A nanobody against a helical face of a DUF1476 protein

A protein surface that mixes oily side chains with polar and charged ones poses a double problem. A binder must shield the hydrocarbon from water while leaving each polar group either solvated or paired. The DUF1476 domain-containing protein of Epibacterium ulvae presents such a surface, built from helices and adjoining loops, and the binder here is a nanobody.

Target sequence: MTTFDERETAFENKFAHQQTLLFFALARSNKLLGLWAASILGKPKDAADAYAASLVHEELRTATPGRVLERVAEDLHNSRSMEAVAKKHSQLLADVIEDLYHNPNQRIPNPTALP

Starting nanobody: QVQLVESGGGLVQAGDSLRLSCAASGRTFKKYIIGWFRQALGKEREFVAVIFQNQDFTYYTDSVKGRFTISRDNAKNTVYLQMNSLKPEDTAVYYCARIEYTAGDGDVGIELRYYWGQGTQVTVSS

This is the structural model for those sequences.
Amino acid sequence: MTTFDERETAFENKFAHQQTLLFFALARSNKLLGLWAASILGKPKDAADAYAASLVHEELRTATPGRVLERVAEDLHNSRSMEAVAKKHSQLLADVIEDLYHNPNQRIPNPTALP
Amino acid sequence: QVQLVESGGGLVQAGDSLRLSCAASGRTFKKYIIGWFRQALGKEREFVAVIFQNQDFTYYTDSVKGRFTISRDNAKNTVYLQMNSLKPEDTAVYYCARIEYTAGDGDVGIELRYYWGQGTQVTVSS
Repeated sequence: MTTFDERETAFENKFAHQQTLLFFALARSNKLLGLWAASILGKPKDAADAYAASLVHEELRTATPGRVLERVAEDLHNSRSMEAVAKKHSQLLADVIEDLYHNPNQRIPNPTALP
Repeated sequence: QVQLVESGGGLVQAGDSLRLSCAASGRTFKKYIIGWFRQALGKEREFVAVIFQNQDFTYYTDSVKGRFTISRDNAKNTVYLQMNSLKPEDTAVYYCARIEYTAGDGDVGIELRYYWGQGTQVTVSS
């Protein structure tokens, strides 16, 4: 049985780890969403990479929840609905989280290292 | 509920340094992700820097890299923004915020919530 201080520290470490995991998972899933959308838009590699990177930065920069999904849906206009974009993002996020769960020794990268 | 109070703003000349402080009340400050944002007159609020609790992760917007350093002192429940080599374009109201990441109900989505301080003015004259 752990002491009260050890239990409190374990909760704090678990919370901090979860917050970092969710931050990285969101950043990576936004990048992947951008690459997916760029493919639909027919962007060549350099433009696709730049578009995807811009989505990662926009969520942080604007501090506006849901802004990335809105932007992607607007950019895709008649190619995909907002619902389809949200569903794709949920699938990508689930894939990213699953990958992180099965690779527990992976260092969580600095978000600035993402393109 | 945690309350955030910024301090350390003021009027300085280009090239000067300032240190902003973001002090928090509350017993679990050290577990929070804390960010600095700024809003210049007539512009939207923009991200400046963020610091994580246990990962030594920091992230900066490009325009401040190498000049600004975010740090935390958990014993004092305070996060600092050390601003060096200030430029007139750094003039803004600076806000600290607690950033919380949550998984959405019934799906895999991630939502961000921001809990803002009151802001402190930084003015850099040429």

All structures here are computed, and every statement about binding is a prediction drawn from them, with nothing measured. Residues are numbered sequentially along each chain, not by an antibody convention, and all mutations are in the binder. The starting nanobody is the first working design.

The first mutant has tyrosine in place of Phe52, phenylalanine in place of Tyr59 and valine in place of Thr102. It is predicted to bind neither more strongly nor more weakly, and is set aside. Ring 52 still rests on target Thr20 and Phe23, while ring 59 keeps target Leu60 and Thr112 and adds His57. Residue 102 is peripheral. Neither ring's hydroxyl appears to matter much.

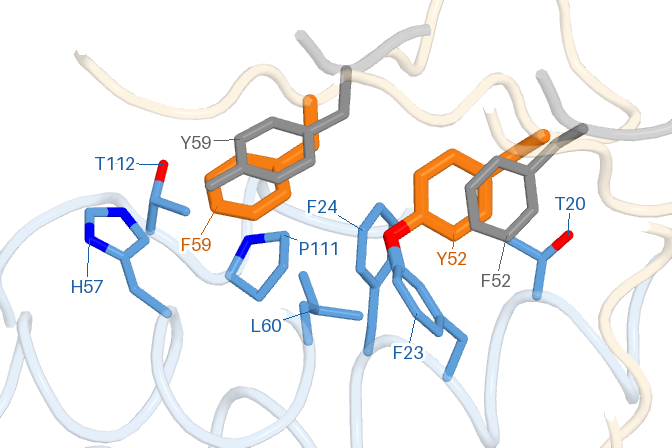
Phenylalanine in place of Tyr59 and tyrosine in place of Phe52, with old side chains gray, new ones orange, and target residues including Phe23, His57 and Leu60 blue. Throughout, dashed lines are the polar contacts of just the one model drawn; some don't hold up in repeat predictions, and the text doesn't count them.

With serine in place of Asn54, glutamate in place of Tyr101 and aspartate in place of Leu112, the predicted outcome is a large loss of binding. No reliable bound arrangement emerges. In the working design, Tyr101 of CDR3 lies against target Leu22, Phe23 and Leu26 and makes a backbone hydrogen bond to Gln19. A carboxylate would probably suit that oily patch poorly, though the other mutations may contribute.

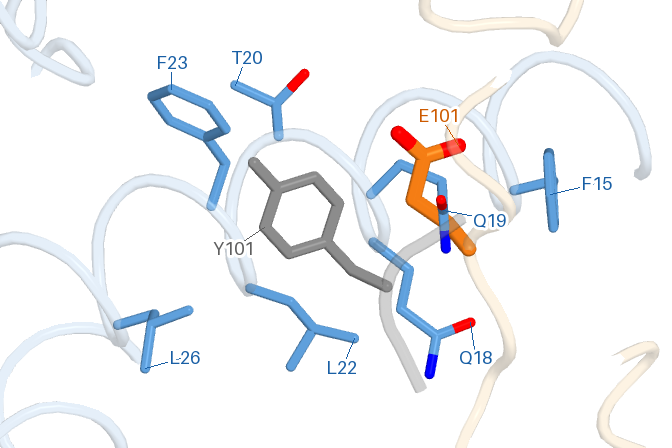
Glutamate in place of Tyr101, laid onto the working design's pose beside target Gln19, Leu22, Phe23 and Leu26.

Glutamate in place of Phe57, with tryptophan in place of Val108, is predicted to hinder binding severely. This mutant cannot be placed with confidence either. Phe57 of CDR2 ordinarily leans on target Ile108, and binder Val108 grazes target Ser90. Lost nonpolar contact or added bulk could be responsible.

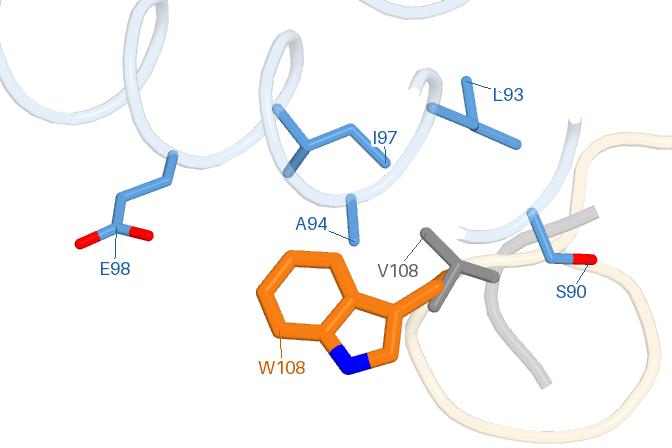
Tryptophan in place of Val108, near target Ser90, Leu93, Ala94 and Ile97.

With glutamine in place of Asn54, valine in place of Phe57 and phenylalanine in place of Val108, modelled binding deteriorates sharply, and the geometry is uncertain. Ring 57 is again removed while residue 108 grows, now without any new charge. Lengthening residue 54 may also disturb its hydrogen bond to target Asn13.

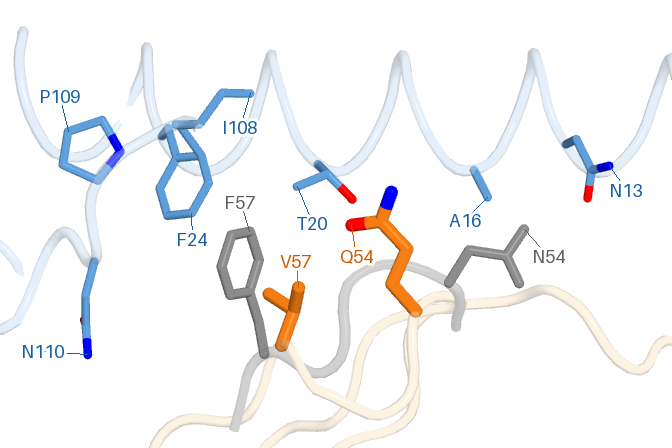
Glutamine in place of Asn54 and valine in place of Phe57, near target Asn13, Ala16 and Ile108.

Introducing serine in place of Thr58, glutamine in place of Tyr59 and lysine in place of Tyr101 greatly decreases predicted affinity and leaves no dependable complex. Thr58 has no lasting contact to lose, whereas both tyrosines cover target leucines. A positive charge at 101 may be as unwelcome as a negative one.

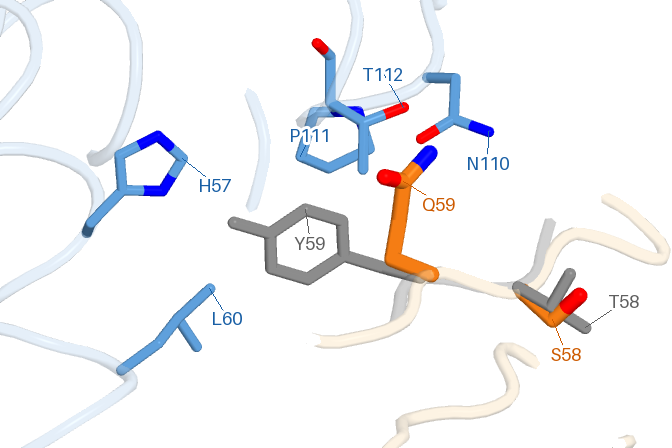
Glutamine in place of Tyr59 and serine in place of Thr58, overlaid on the working design's pose near target His57, Leu60 and Thr112.

If the binder acquires isoleucine in place of Phe52, glutamate in place of Tyr101 and phenylalanine in place of Tyr114, the complex is expected to be far less stable. Its structure is unresolved, but target Phe23 would lose two aromatic partners at once. That seems a likelier cause than removing a hydroxyl from the ring beside target Ala63.

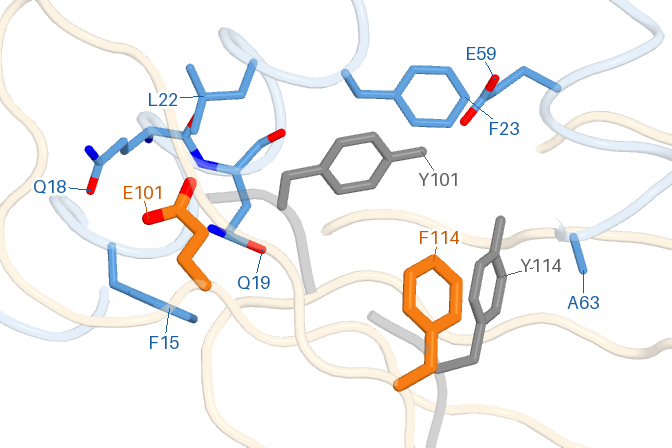
Glutamate in place of Tyr101 and phenylalanine in place of Tyr114, superimposed on the working design's pose near target Leu22, Phe23 and Ala63.

The mutant with proline in place of both Lys31 and Gln53 is predicted to be the stronger binder, and becomes the working design. Pro31 in CDR1 keeps target Phe15 and adds Glu12, while Pro53 in CDR2 stays on target Ala16. Framework Phe47 gains packing and a backbone-to-backbone hydrogen bond with target Arg61, and binder Phe57 moves from target Ile108 to Pro111. Proline restricts the backbone, so the pair may settle the loops into a better fit.

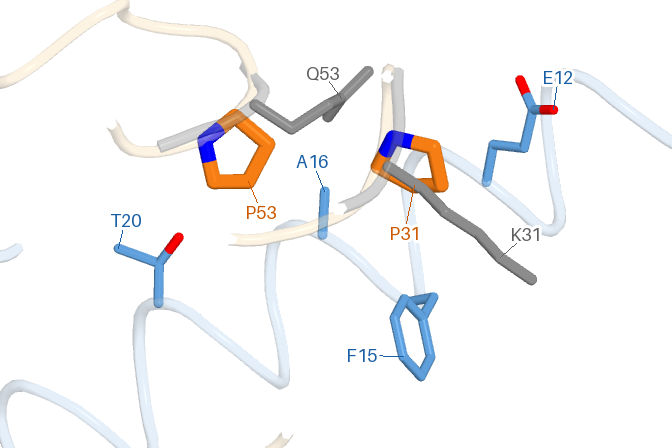
Prolines in place of Lys31 and Gln53, beside target Glu12, Phe15 and Ala16.

With glutamate in place of Tyr32, lysine in place of Glu100 and phenylalanine in place of Val108, the computed outcome is a loss of binding. Tyr32 lies against target Phe15, which glutamate only brushes, and the other new side chains make merely glancing contacts. Losing the aromatic pairing is a plausible cause.

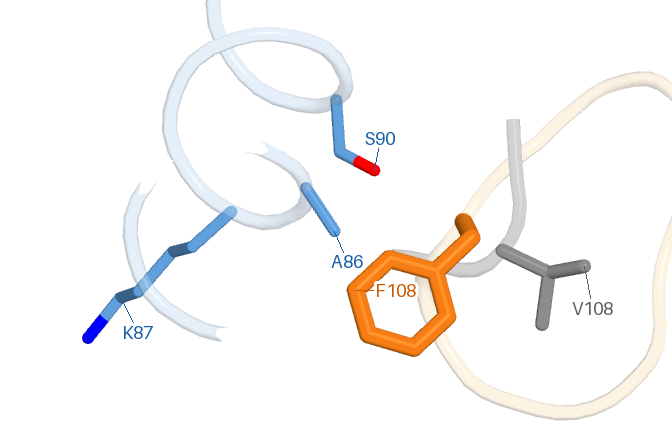
Phenylalanine in place of Val108, near target Ala86, Lys87 and Ser90.

Tryptophan in place of Tyr32, with histidine in place of both Asp107 and Leu112, is predicted to be neutral for binding and is not kept. His112 hydrogen-bonds to target Glu59 and reaches Pro65, but Trp32 loosens from target Phe15 and residue 107 loses its faint contact with target Ser90. Gains and losses may cancel.

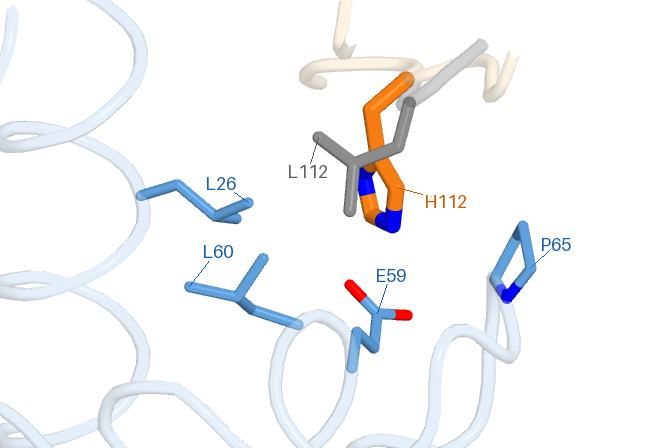
Histidine in place of Leu112, among target Leu26, Glu59, Leu60 and Pro65.

For the mutant with glutamate in place of Tyr32 and methionine in place of Tyr114, predicted binding deteriorates greatly, with no trustworthy placement. It gives up the ring on target Phe15 and a tyrosine that covers target Ala63 and hydrogen-bonds to the Glu59 backbone. The two costs cannot be separated.

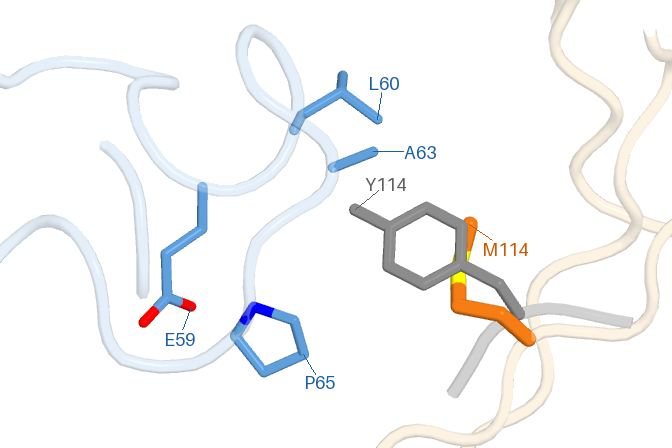
Methionine in place of Tyr114, laid onto the working design's pose near target Glu59, Ala63 and Pro65.

Introducing tyrosine in place of Thr28 and lysine in place of Pro31 decreases computed affinity. Yet Tyr28 gains packing on target Phe11 and Glu12, and Lys31 trades target Phe15 for Ala16 and a hydrogen bond to Asn13. The contacts do not explain the loss, although giving up proline's rigidity might.

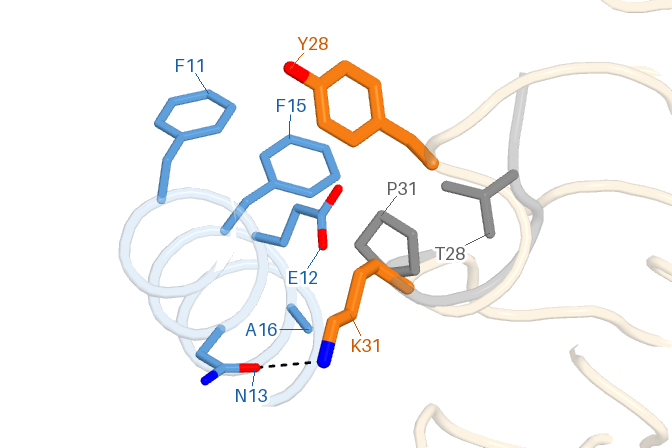
Lysine in place of Pro31 and tyrosine in place of Thr28, beside target Phe11, Glu12, Asn13 and Phe15.

Given isoleucine in place of Asn54, leucine in place of Ala103 and arginine in place of Gly109, the complex is expected to be more stable, and all three mutations enter the working design. Asn54 has by now no lasting contact, whereas isoleucine lies across target Ala16, His17 and Thr20. Leu103 only skims target Leu22 and Ile97, as Arg109 does target Leu93. New nonpolar coverage of the helix is the most visible explanation, though it is not tested alone.

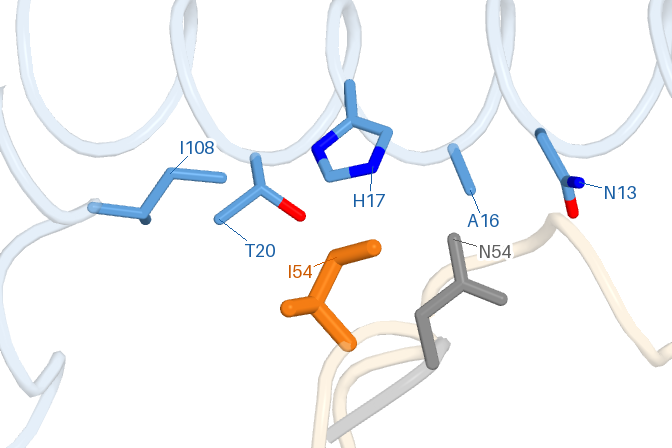
Isoleucine in place of Asn54, near target Ala16, His17 and Thr20.

Glycine in place of Leu112, with serine in place of Tyr114, is modelled as neutral for binding, so the working design stands. Gly112 just reaches target Pro65, and Ser114 replaces packing on target Ala63 with a hydrogen bond to its backbone. Target Arg61 leaves binder Phe47 for a salt bridge with binder Glu44. This edge seems able to exchange one set of interactions for another.

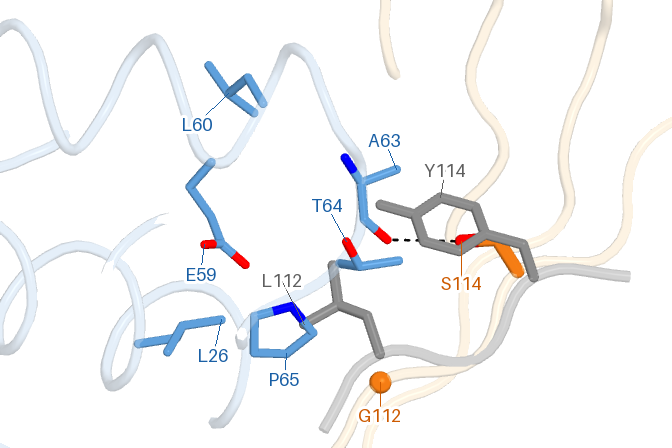
Serine in place of Tyr114 and glycine in place of Leu112, near target Glu59, Ala63 and Pro65.

The predicted outcome of lysine in place of Pro31, valine in place of Ile33 and leucine in place of Ile110 is a loss of binding. Each sheds something. Lys31 loses target Glu12, the shorter Val33 scarcely reaches target Gln19, and Leu110 keeps target Leu22, Leu26 and Leu93 but misses Ala25. Length and branching may matter even among similar hydrocarbons, though the missing proline could also account for the result.

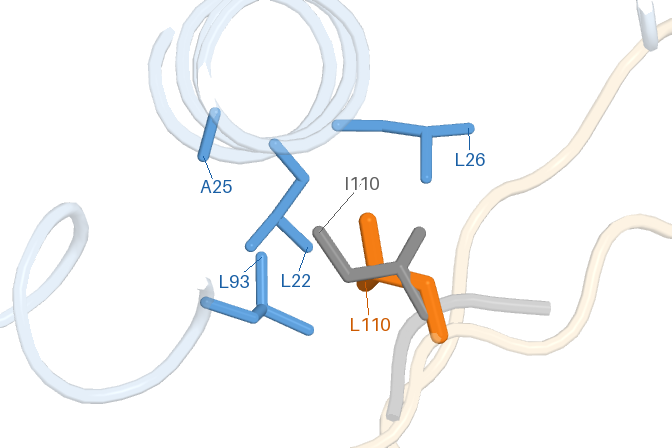
Leucine in place of Ile110, among target Leu22, Ala25, Leu26 and Leu93.

Lysine in place of Tyr59, asparagine in place of Gly104 and valine in place of Leu112 together help predicted binding greatly, and are carried forward. Lys59 keeps target His57 but releases Thr112, and Asn104 finds no regular partner. Val112 sits against target Glu59, which leucine only grazes in the preceding design. Binder Tyr114 gains a hydrogen bond to that glutamate and packs against it and target Pro65. The smaller valine may let CDR3 seat more closely, but the credit belongs to the set.

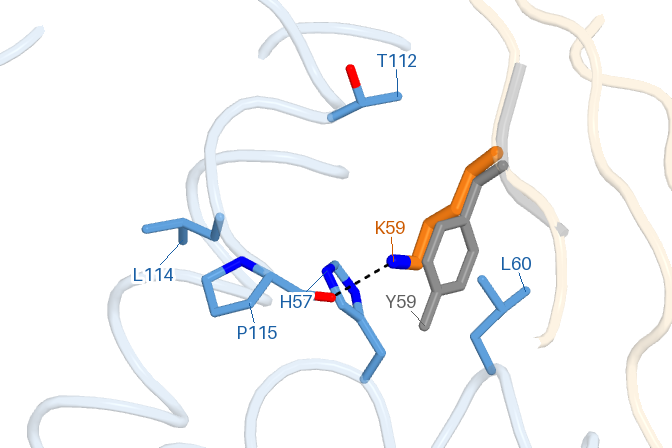
Lysine in place of Tyr59, near target His57, Leu60 and Thr112.

With methionine in place of Phe57 and serine in place of Thr58, binding is expected to persist about unchanged, and neither is adopted. Methionine retains target Pro111 while losing Asn110, and residue 58 stays marginal. A long nonpolar chain apparently can stand in for this ring.

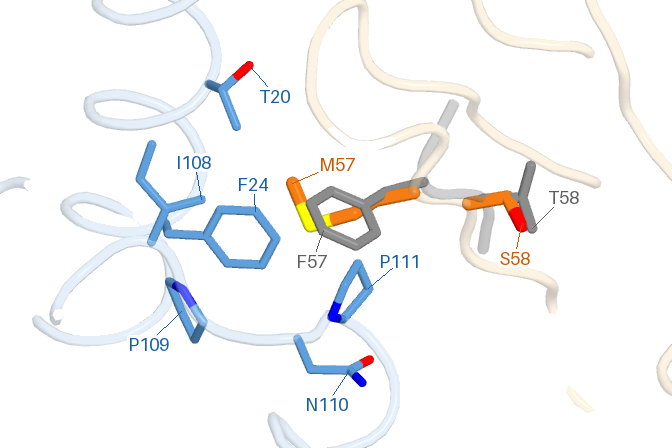
Methionine in place of Phe57 and serine in place of Thr58, near target Ile108, Asn110 and Pro111.

Introducing glycine in place of Phe52 and tryptophan in place of Tyr101 decreases predicted affinity. Glycine abandons target Phe23 and Pro111. Tryptophan preserves the backbone hydrogen bond to target Gln19 and the packing on Leu22 and Phe23, but exchanges Leu26 for Leu60. Binder Ile54 and Val112 also lose packing, suggesting that the gap, the larger ring or both shift the fit.

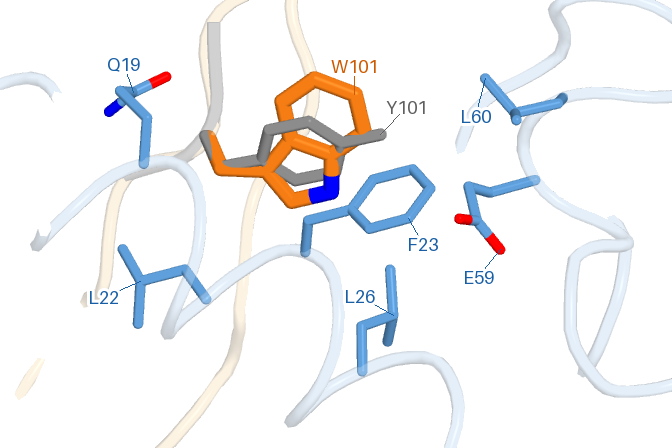
Tryptophan in place of Tyr101, among target Gln19, Leu22, Phe23, Leu26 and Leu60.

The best design overall carries Pro31, Pro53, Ile54, Lys59, Leu103, Asn104, Arg109 and Val112. It is predicted to bind far better than the starting nanobody, through a confidently modelled interface.

Its sequence: QVQLVESGGGLVQAGDSLRLSCAASGRTFKPYIIGWFRQALGKEREFVAVIFPIQDFTKYTDSVKGRFTISRDNAKNTVYLQMNSLKPEDTAVYYCARIEYTLNDGDVRIEVRYYWGQGTQVTVSS

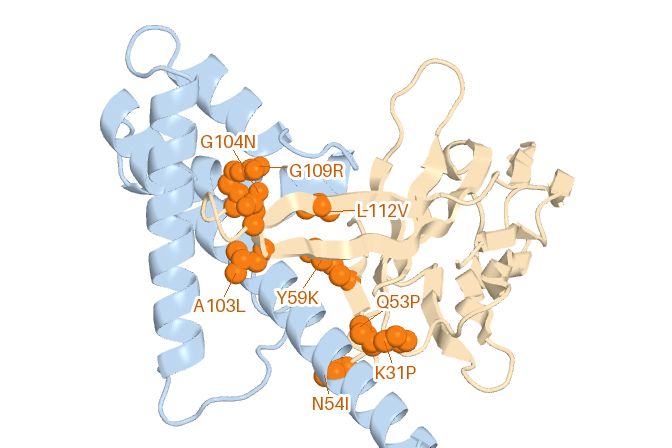
The whole final complex, with the target pale blue, the binder pale orange and side chains that differ from the start as orange spheres.

For this target, the predictions favor a nonpolar centre, with binder Tyr101 over target Leu22, Phe23 and Leu26, a phenylalanine or tyrosine at 52 beside target Phe23, and binder Ile110 reaching target Ala25 and Leu93. Along the target helix from Glu12 to Gln19, they favor a binder with prolines at 31 and 53, an aromatic ring at 32 and isoleucines at 33 and 54. Binder Val112 and Tyr114 meet target Glu59 in the best combination, alongside Lys59 on target His57, while framework Phe37, Phe47 and Trp116 cover target Leu60, Arg61 and Ala63. Binder position 57 accepts phenylalanine or methionine against target Pro111.

The predictions argue against charge at binder position 101, glutamate at 32, loss of the ring at 52, glutamate or valine at 57, a large aromatic at 108 and a return to lysine at 31. Because every mutant combines mutations, each of these preferences is an inference from the combinations tried.